The target is a GPW/gp25 family protein from Enterobacter.

Target sequence: MTISLLHRLKNKGDSPRNTHTEYKESVCALFVDLCLLFSSRPLLPEDNKFPSLEKSVLNYGIRIIQDSMIKESKELMTEKLAKNIVQALYLYERRLSNITISRYNVTAEKISYRVDGLFNGNPLVFIVSWETSVSSYSLDAIL

Starting minibinder sequence: HDDADSEEAREFRRRMRRIMRRIRRNRGQFSRRSLRSIRRAFKYVIRDVGAASPEFMRELDEFFDELISQ

Predicted complex (target, then binder):
Amino acid sequence: MTISLLHRLKNKGDSPRNTHTEYKESVCALFVDLCLLFSSRPLLPEDNKFPSLEKSVLNYGIRIIQDSMIKESKELMTEKLAKNIVQALYLYERRLSNITISRYNVTAEKISYRVDGLFNGNPLVFIVSWETSVSSYSLDAIL
Amino acid sequence: HDDADSEEAREFRRRMRRIMRRIRRNRGQFSRRSLRSIRRAFKYVIRDVGAASPEFMRELDEFFDELISQ
Repeated sequence: MTISLLHRLKNKGDSPRNTHTEYKESVCALFVDLCLLFSSRPLLPEDNKFPSLEKSVLNYGIRIIQDSMIKESKELMTEKLAKNIVQALYLYERRLSNITISRYNVTAEKISYRVDGLFNGNPLVFIVSWETSVSSYSLDAIL
Repeated sequence: HDDADSEEAREFRRRMRRIMRRIRRNRGQFSRRSLRSIRRAFKYVIRDVGAASPEFMRELDEFFDELISQ
């Protein structure tokens, strides 16, 4: 249904967005917002006991991995990083739905994830990387 | 279609400038690495939609060069 129905709707001007350029501009805006999210750290502790603060600006950002976790297991670290990414997207990027995450590439210095989702009803894929040496996330690409 | 002089291309560039102003207002929240990634993504999209005039691409580079140098 996907491509064939979209082609019929676009022939009548009923695409998910009215113009291609408006959609592309919104993707650029989303990319900036994602970069902001991935460069931010929550102020609230992970074991926060105040549910009313969970979705507040105080919890905005993505939690990093502590050095003690890195020493224990790379598999545990890789899984925790993925959970942190999905949790932050779920809380703070409401324009994305149906979010799934998978490993894209893993090296000693860098763990990259493929994130799939829907943005305004359209499939969107982006690559998020964790760089262990600087304990930070980066947004590498949108597909 | 590659009509950088079209009304659609001019409107797209205006919308992109609004996003650029938001980046500047939040400059302290972006690493140099993030700014380089954003510049790369913006250039790709601007070319893809046919809005890449020489003047605008220079404006974009100057904007990001200024922010990255801070």

All structures here are computer models, and every effect on binding is predicted from them rather than measured.

Arg15Phe with Ser37Glu is predicted to render the binder far less potent. In the starting design, Arg15 on the first helix lies against the target's Glu25, while Ser37 on the second touches the target's Phe31 and hydrogen-bonds to its Leu139 backbone. The mutant has no reliable docking position. Removing a positive charge beside Glu25 could hurt, as could adding a negative one near the target's Asp140.

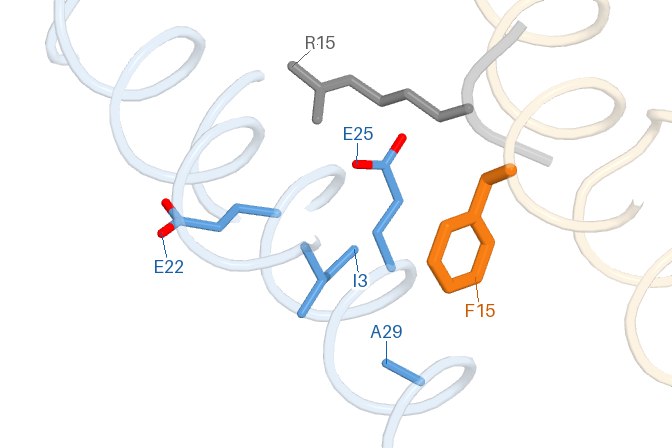
Arg15Phe near the target's Glu22, Glu25 and Ala29, with the old side chain gray, the new one orange and target residues blue. Dashes in these pictures mark polar contacts in a single prediction; the discussion ignores those that don't recur across predictions.

Next to be evaluated is Arg15Trp with Ile19Arg, and the modelled binder is much looser than the starting design. Both positions are on the first helix, where Ile19 rests on the target's Glu25, Cys28 and Ala29. The mutant docks differently: Trp15 leaves Glu25 for the target's Ala29, Val32 and Asp33, and Arg19 forms a salt bridge with Asp33 but nears the like-charged Arg95. The new contacts apparently cannot replace the original fit.

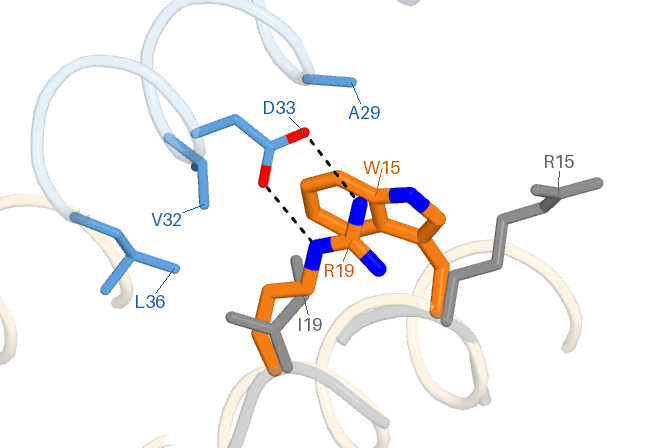
Arg15Trp and Ile19Arg in superimposed designs, with the target's Ala29, Val32, Asp33 and Leu36.

The Ile19Arg and Phe42Met mutant should bind far less tightly than the starting design. Ile19 and the second helix's Phe42 both cover the target's Cys28, with Phe42 also reaching Val32. No dependable complex emerges once they are replaced. This greasy patch probably suits a charged arginine poorly, and flexible methionine may fill it less well than a ring.

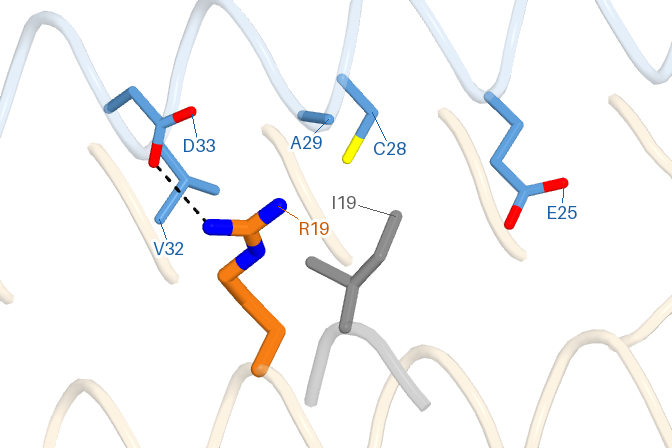
Ile19Arg with the target's Glu25, Cys28, Ala29, Val32 and Asp33.

With Gln29Arg and Ser34Met, binding is expected to increase over the starting design. At the end of the first helix, Arg29 keeps glutamine's contact with the target's Leu36 and its backbone hydrogen bond with Ser39, and adds a hydrogen bond to Ser40. On the second helix, Ser34 only grazes the target's Cys35, whereas Met34 settles against Cys35, Phe38 and Ser39, plausibly burying more nonpolar surface. The binder's Arg40 also gains a salt bridge to the target's Asp140. Both mutations are carried forward.

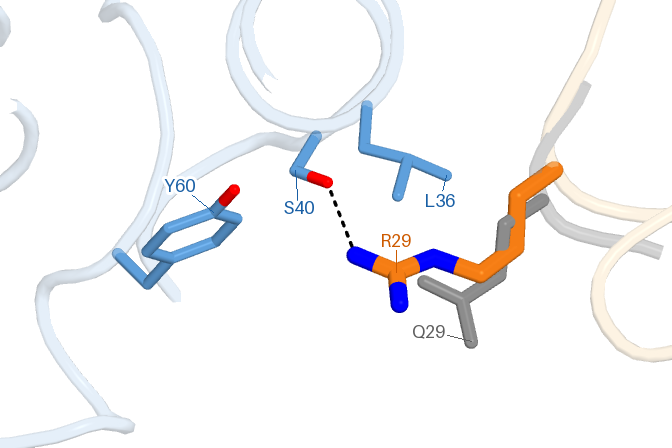
Gln29Arg with the target's Leu36, Ser40 and Tyr60.

Glu8Tyr with Asp48Asn makes the binder far less potent, by prediction, than the best design so far. Glu8, early in the first helix, hardly reaches the target's Ser15, but Asp48 on the second helix hydrogen-bonds to the target's His20 and forms a salt bridge with Lys24. The mutant cannot be placed with confidence. Neutral asparagine cannot make that salt bridge, a likely cost, though the tyrosine may matter too.

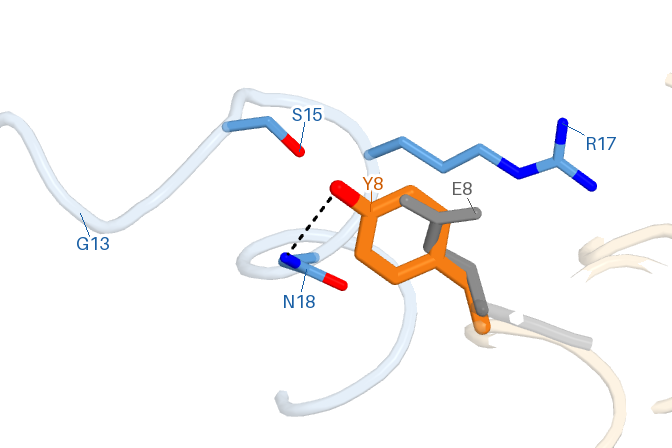
Glu8Tyr with the target's Gly13, Ser15, Arg17 and Asn18.

When Glu8Asn and Met34Ile are evaluated, the computed result is a much looser binder than the best design so far. Asn8 stays at the fringe, brushing the target's Arg17 and Asn18. Ile34 retains the target's Cys35 but loses Phe38 and Ser39, and the binder's Phe30 slips off the target's Val32. A short, branched side chain seems to lack methionine's reach.

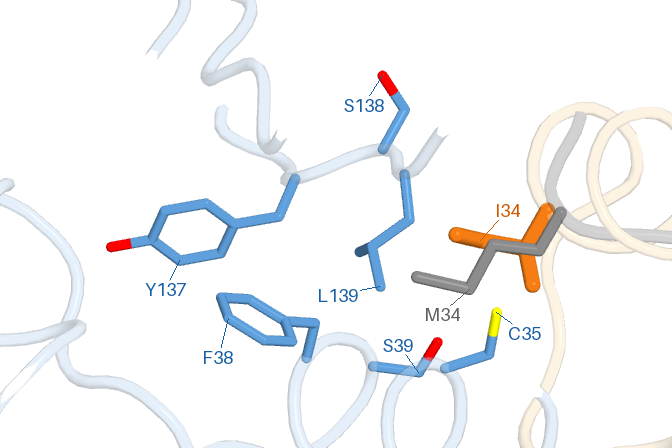
Met34Ile with the target's Cys35, Phe38, Ser39 and Tyr137 to Leu139.

The Ser31Asn and Arg33Gln mutant should bind more tightly than the best design so far. Ser31, in the loop between the helices, has no lasting target contact, while Asn31 hydrogen-bonds to the backbone of Tyr137 in a target strand. Nearby on the second helix, Gln33 still leans on the target's Ser138 but gives up arginine's salt bridge with Glu131. The new bond may outweigh that loss, since exposed salt bridges often contribute little. Both mutations are kept alongside Arg29 and Met34.

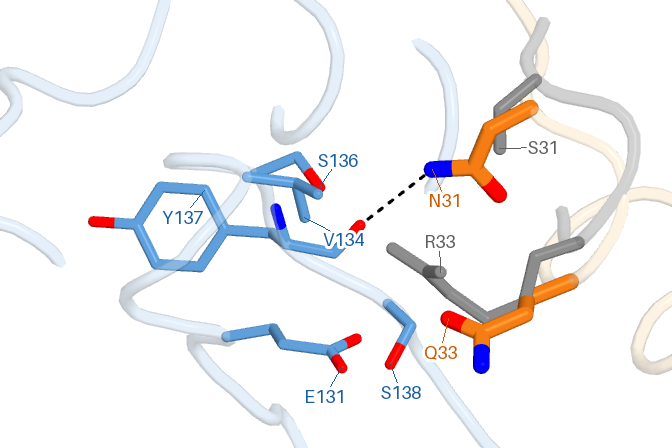
Ser31Asn and Arg33Gln with the target's Glu131, Val134 and Ser136 to Ser138.

Once Ile38Met and Asp48Glu are introduced, binding is expected to stay level with the best design so far. On the second helix, Met38 covers the target's Phe31, Val32 and Cys35 as isoleucine does, and Glu48 preserves the salt bridge to Lys24. Each substitution retains the original chemistry, which probably explains the tolerance. Neither is adopted.

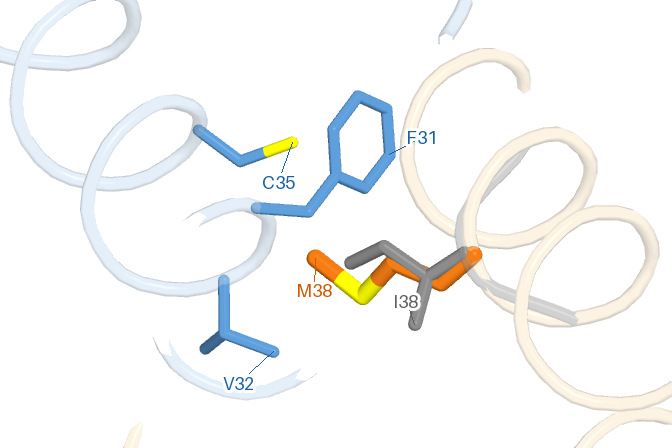
Ile38Met with the target's Phe31, Val32 and Cys35.

Glu8Phe with Asp48Asn is predicted to leave the binder far less potent than the best design so far. Glu8 merely skims the target's Asn18, Asp48 pairs with its Lys24, and the mutant yields no trustworthy pose. Since glutamate is tolerated at 48, the missing charge is a reasonable suspect. However, both Asn48 mutants also carry an aromatic residue at 8, so the effects cannot be separated.

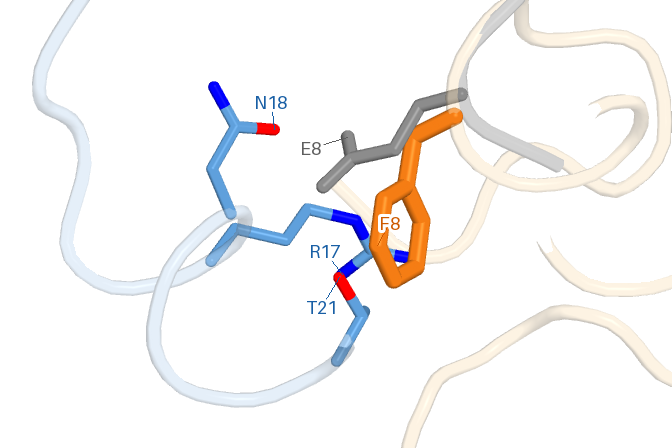
Glu8Phe overlaid on the earlier design's pose, with the target's Arg17, Asn18 and Thr21.

Evaluating Asn31Gln with Gln33Arg gives a binder modelled to be about as tight as the best design so far. The longer Gln31 loses the hydrogen bond to the target's Tyr137 backbone, while Arg33 restores the salt bridge to Glu131 and hydrogen-bonds to Ser136. Gains and losses along this strand appear to cancel, so Asn31 and Gln33 stay.

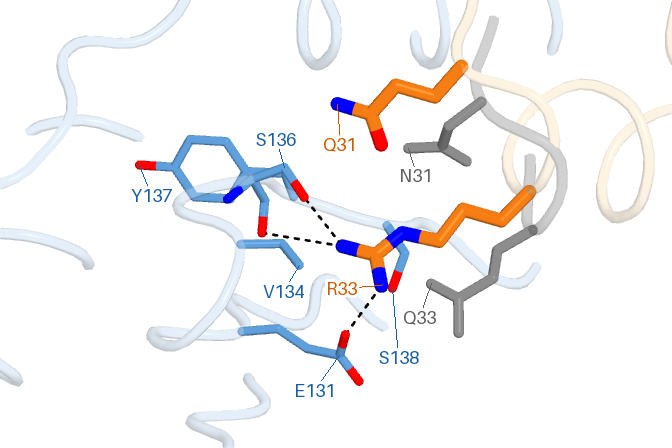
Asn31Gln and Gln33Arg with the target's Glu131, Val134 and Ser136 to Ser138.

The Ser37Ile and Gly50Trp mutant should bind about as well as the best design so far. Ile37 trades serine's hydrogen bond to the target's Leu139 backbone for packing against Leu139 and Asp140, keeping Phe31. Just past the second helix, Trp50 reaches the target's Arg17 and Thr21, where glycine has no stable contact. Meanwhile the binder's Asn26, Arg29 and Phe30 lose contacts at the other end, perhaps offsetting the added surface. The pair is not kept.

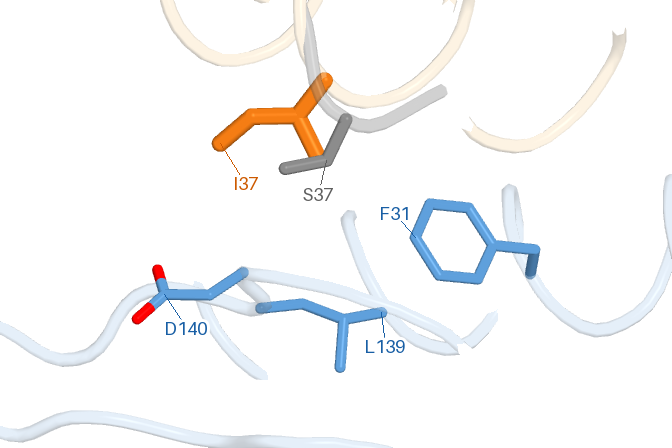
Ser37Ile with the target's Phe31, Leu139 and Asp140.

With Val45Ser and Val49Asp, binding is expected to fall far below that of the best design so far. These second-helix valines flank the target's Lys24, with Val45 also touching Cys28 and Val49 touching Thr21. Without them the model finds no convincing arrangement. A nearby lysine might seem to invite polar partners, but its long hydrocarbon stem probably benefits from nonpolar cover.

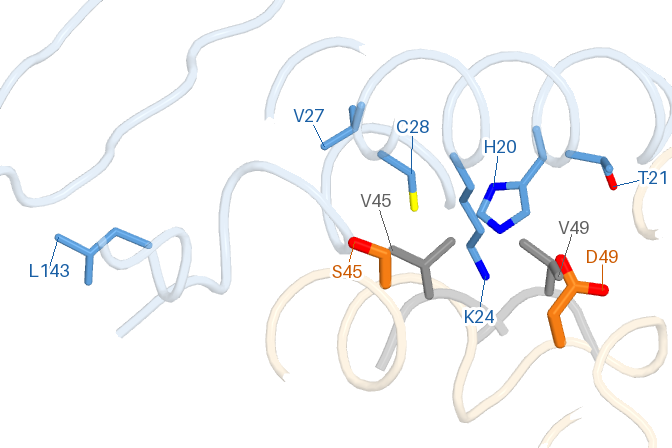
Val45Ser and Val49Asp with the target's His20, Thr21, Lys24, Val27, Cys28 and Leu143.

Glu7Ala with Tyr44Arg renders the binder far less potent in the prediction than the best design so far. Position 7, on the first helix, has no persistent target contact with either residue. On the second helix, Tyr44 lies against the target's terminal Leu143, and Arg44 keeps that contact while adding a hydrogen bond to its backbone. The binder's Asn31 loses its bond to the target's Tyr137, but the contacts do not readily explain so large a drop.

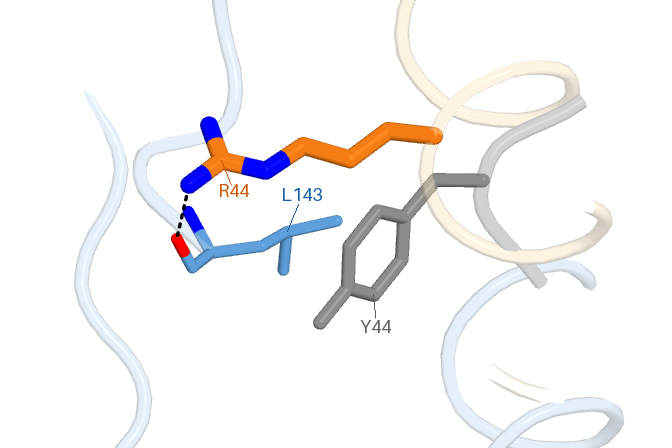
Tyr44Arg with the target's Leu143.

Under evaluation next is Glu7Ala with Arg29Tyr, and the binder is predicted to be as tight as the best design so far. Ala7 again stays clear of the target. Tyr29 keeps the contact with the target's Leu36 and the backbone hydrogen bond with Ser39, losing only the apparently dispensable bond to Ser40. Because Ala7 is tolerated here, Tyr44Arg is the likelier cause of the preceding drop. The design is unchanged.

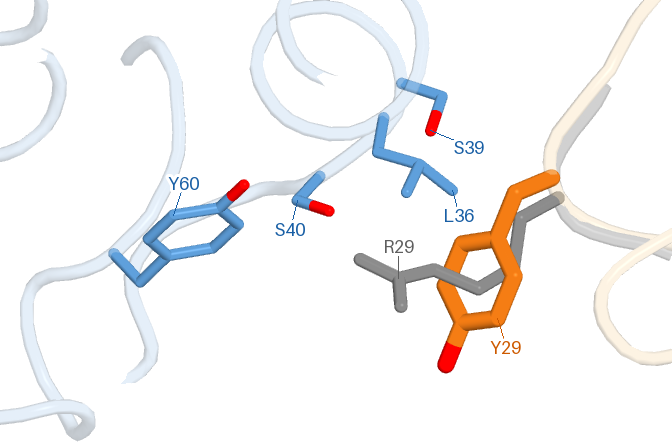
Arg29Tyr with the target's Leu36, Ser39, Ser40 and Tyr60.

The Arg15His and Phe30Ile mutant should bind much less tightly than the best design so far. Arg15 sits against the target's Glu25, and Phe30 in the connecting loop spans its Val32, Cys35 and Leu36. The mutant's placement is uncertain. Isoleucine may be too small for that patch, and histidine, like the other rings tried at 15, lacks arginine's dependable positive charge.

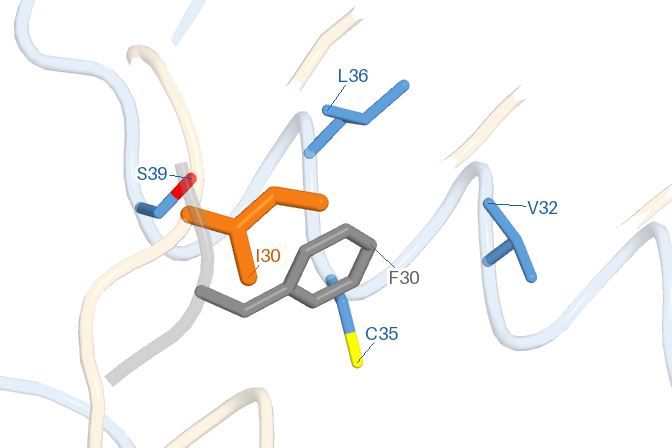
Phe30Ile with the target's Val32, Cys35, Leu36 and Ser39.

Once Arg29Tyr and Met34Ile are combined, binding is expected to decrease relative to the best design so far. Tyr29 makes the same contacts as when it was tolerated. Ile34 touches the target's Cys35 and Ser138 but again abandons Phe38 and Ser39. The binder's Phe30 and Ile38 also leave the target's Val32, and Asn31 loses its hydrogen bond. Together with the earlier Ile34 mutant, this points to a preference for methionine.

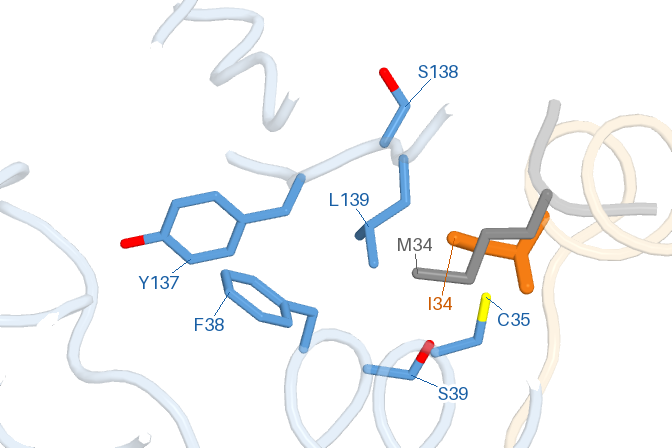
Met34Ile with the target's Cys35, Phe38, Ser39 and Tyr137 to Leu139.

The best design overall carries Gln29Arg, Ser31Asn, Arg33Gln and Ser34Met. It has a confidently modelled interface and is predicted to bind far better than the starting design.

Final sequence: HDDADSEEAREFRRRMRRIMRRIRRNRGRFNRQMLRSIRRAFKYVIRDVGAASPEFMRELDEFFDELISQ

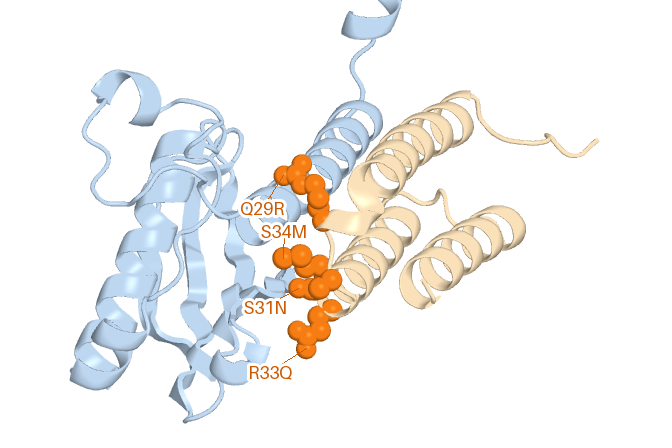
The final complex, with the target pale blue, the binder pale orange and side chains that differ from the start as orange spheres.

For this target, the predictions favor nonpolar cover along its helix from Thr21 to Ser39, supplied by the binder's Ile19, Phe30, Ile38, Phe42, Val45 and Val49, with methionine also acceptable at 38. Binder position 34 appears to need a long, unbranched side chain that reaches the target's Phe38 and Ser39. Around this core, the models favor Arg15 beside the target's Glu25, an acid at 48 for its Lys24, and Tyr44 against its Leu143. Arginine or tyrosine serves at 29, and the target's strand accepts the binder's Asn31 with Gln33, or Gln31 with Arg33.

The predictions argue against polar or charged replacements at binder positions 19, 45 and 49, rings at 15, isoleucine at 30 or 34, glutamate at 37, methionine at 42, arginine at 44 and asparagine at 48. Mutants that alter Glu8 also fare poorly, despite its marginal contact. Because every mutation is tested with a partner, these preferences for individual positions remain inferences.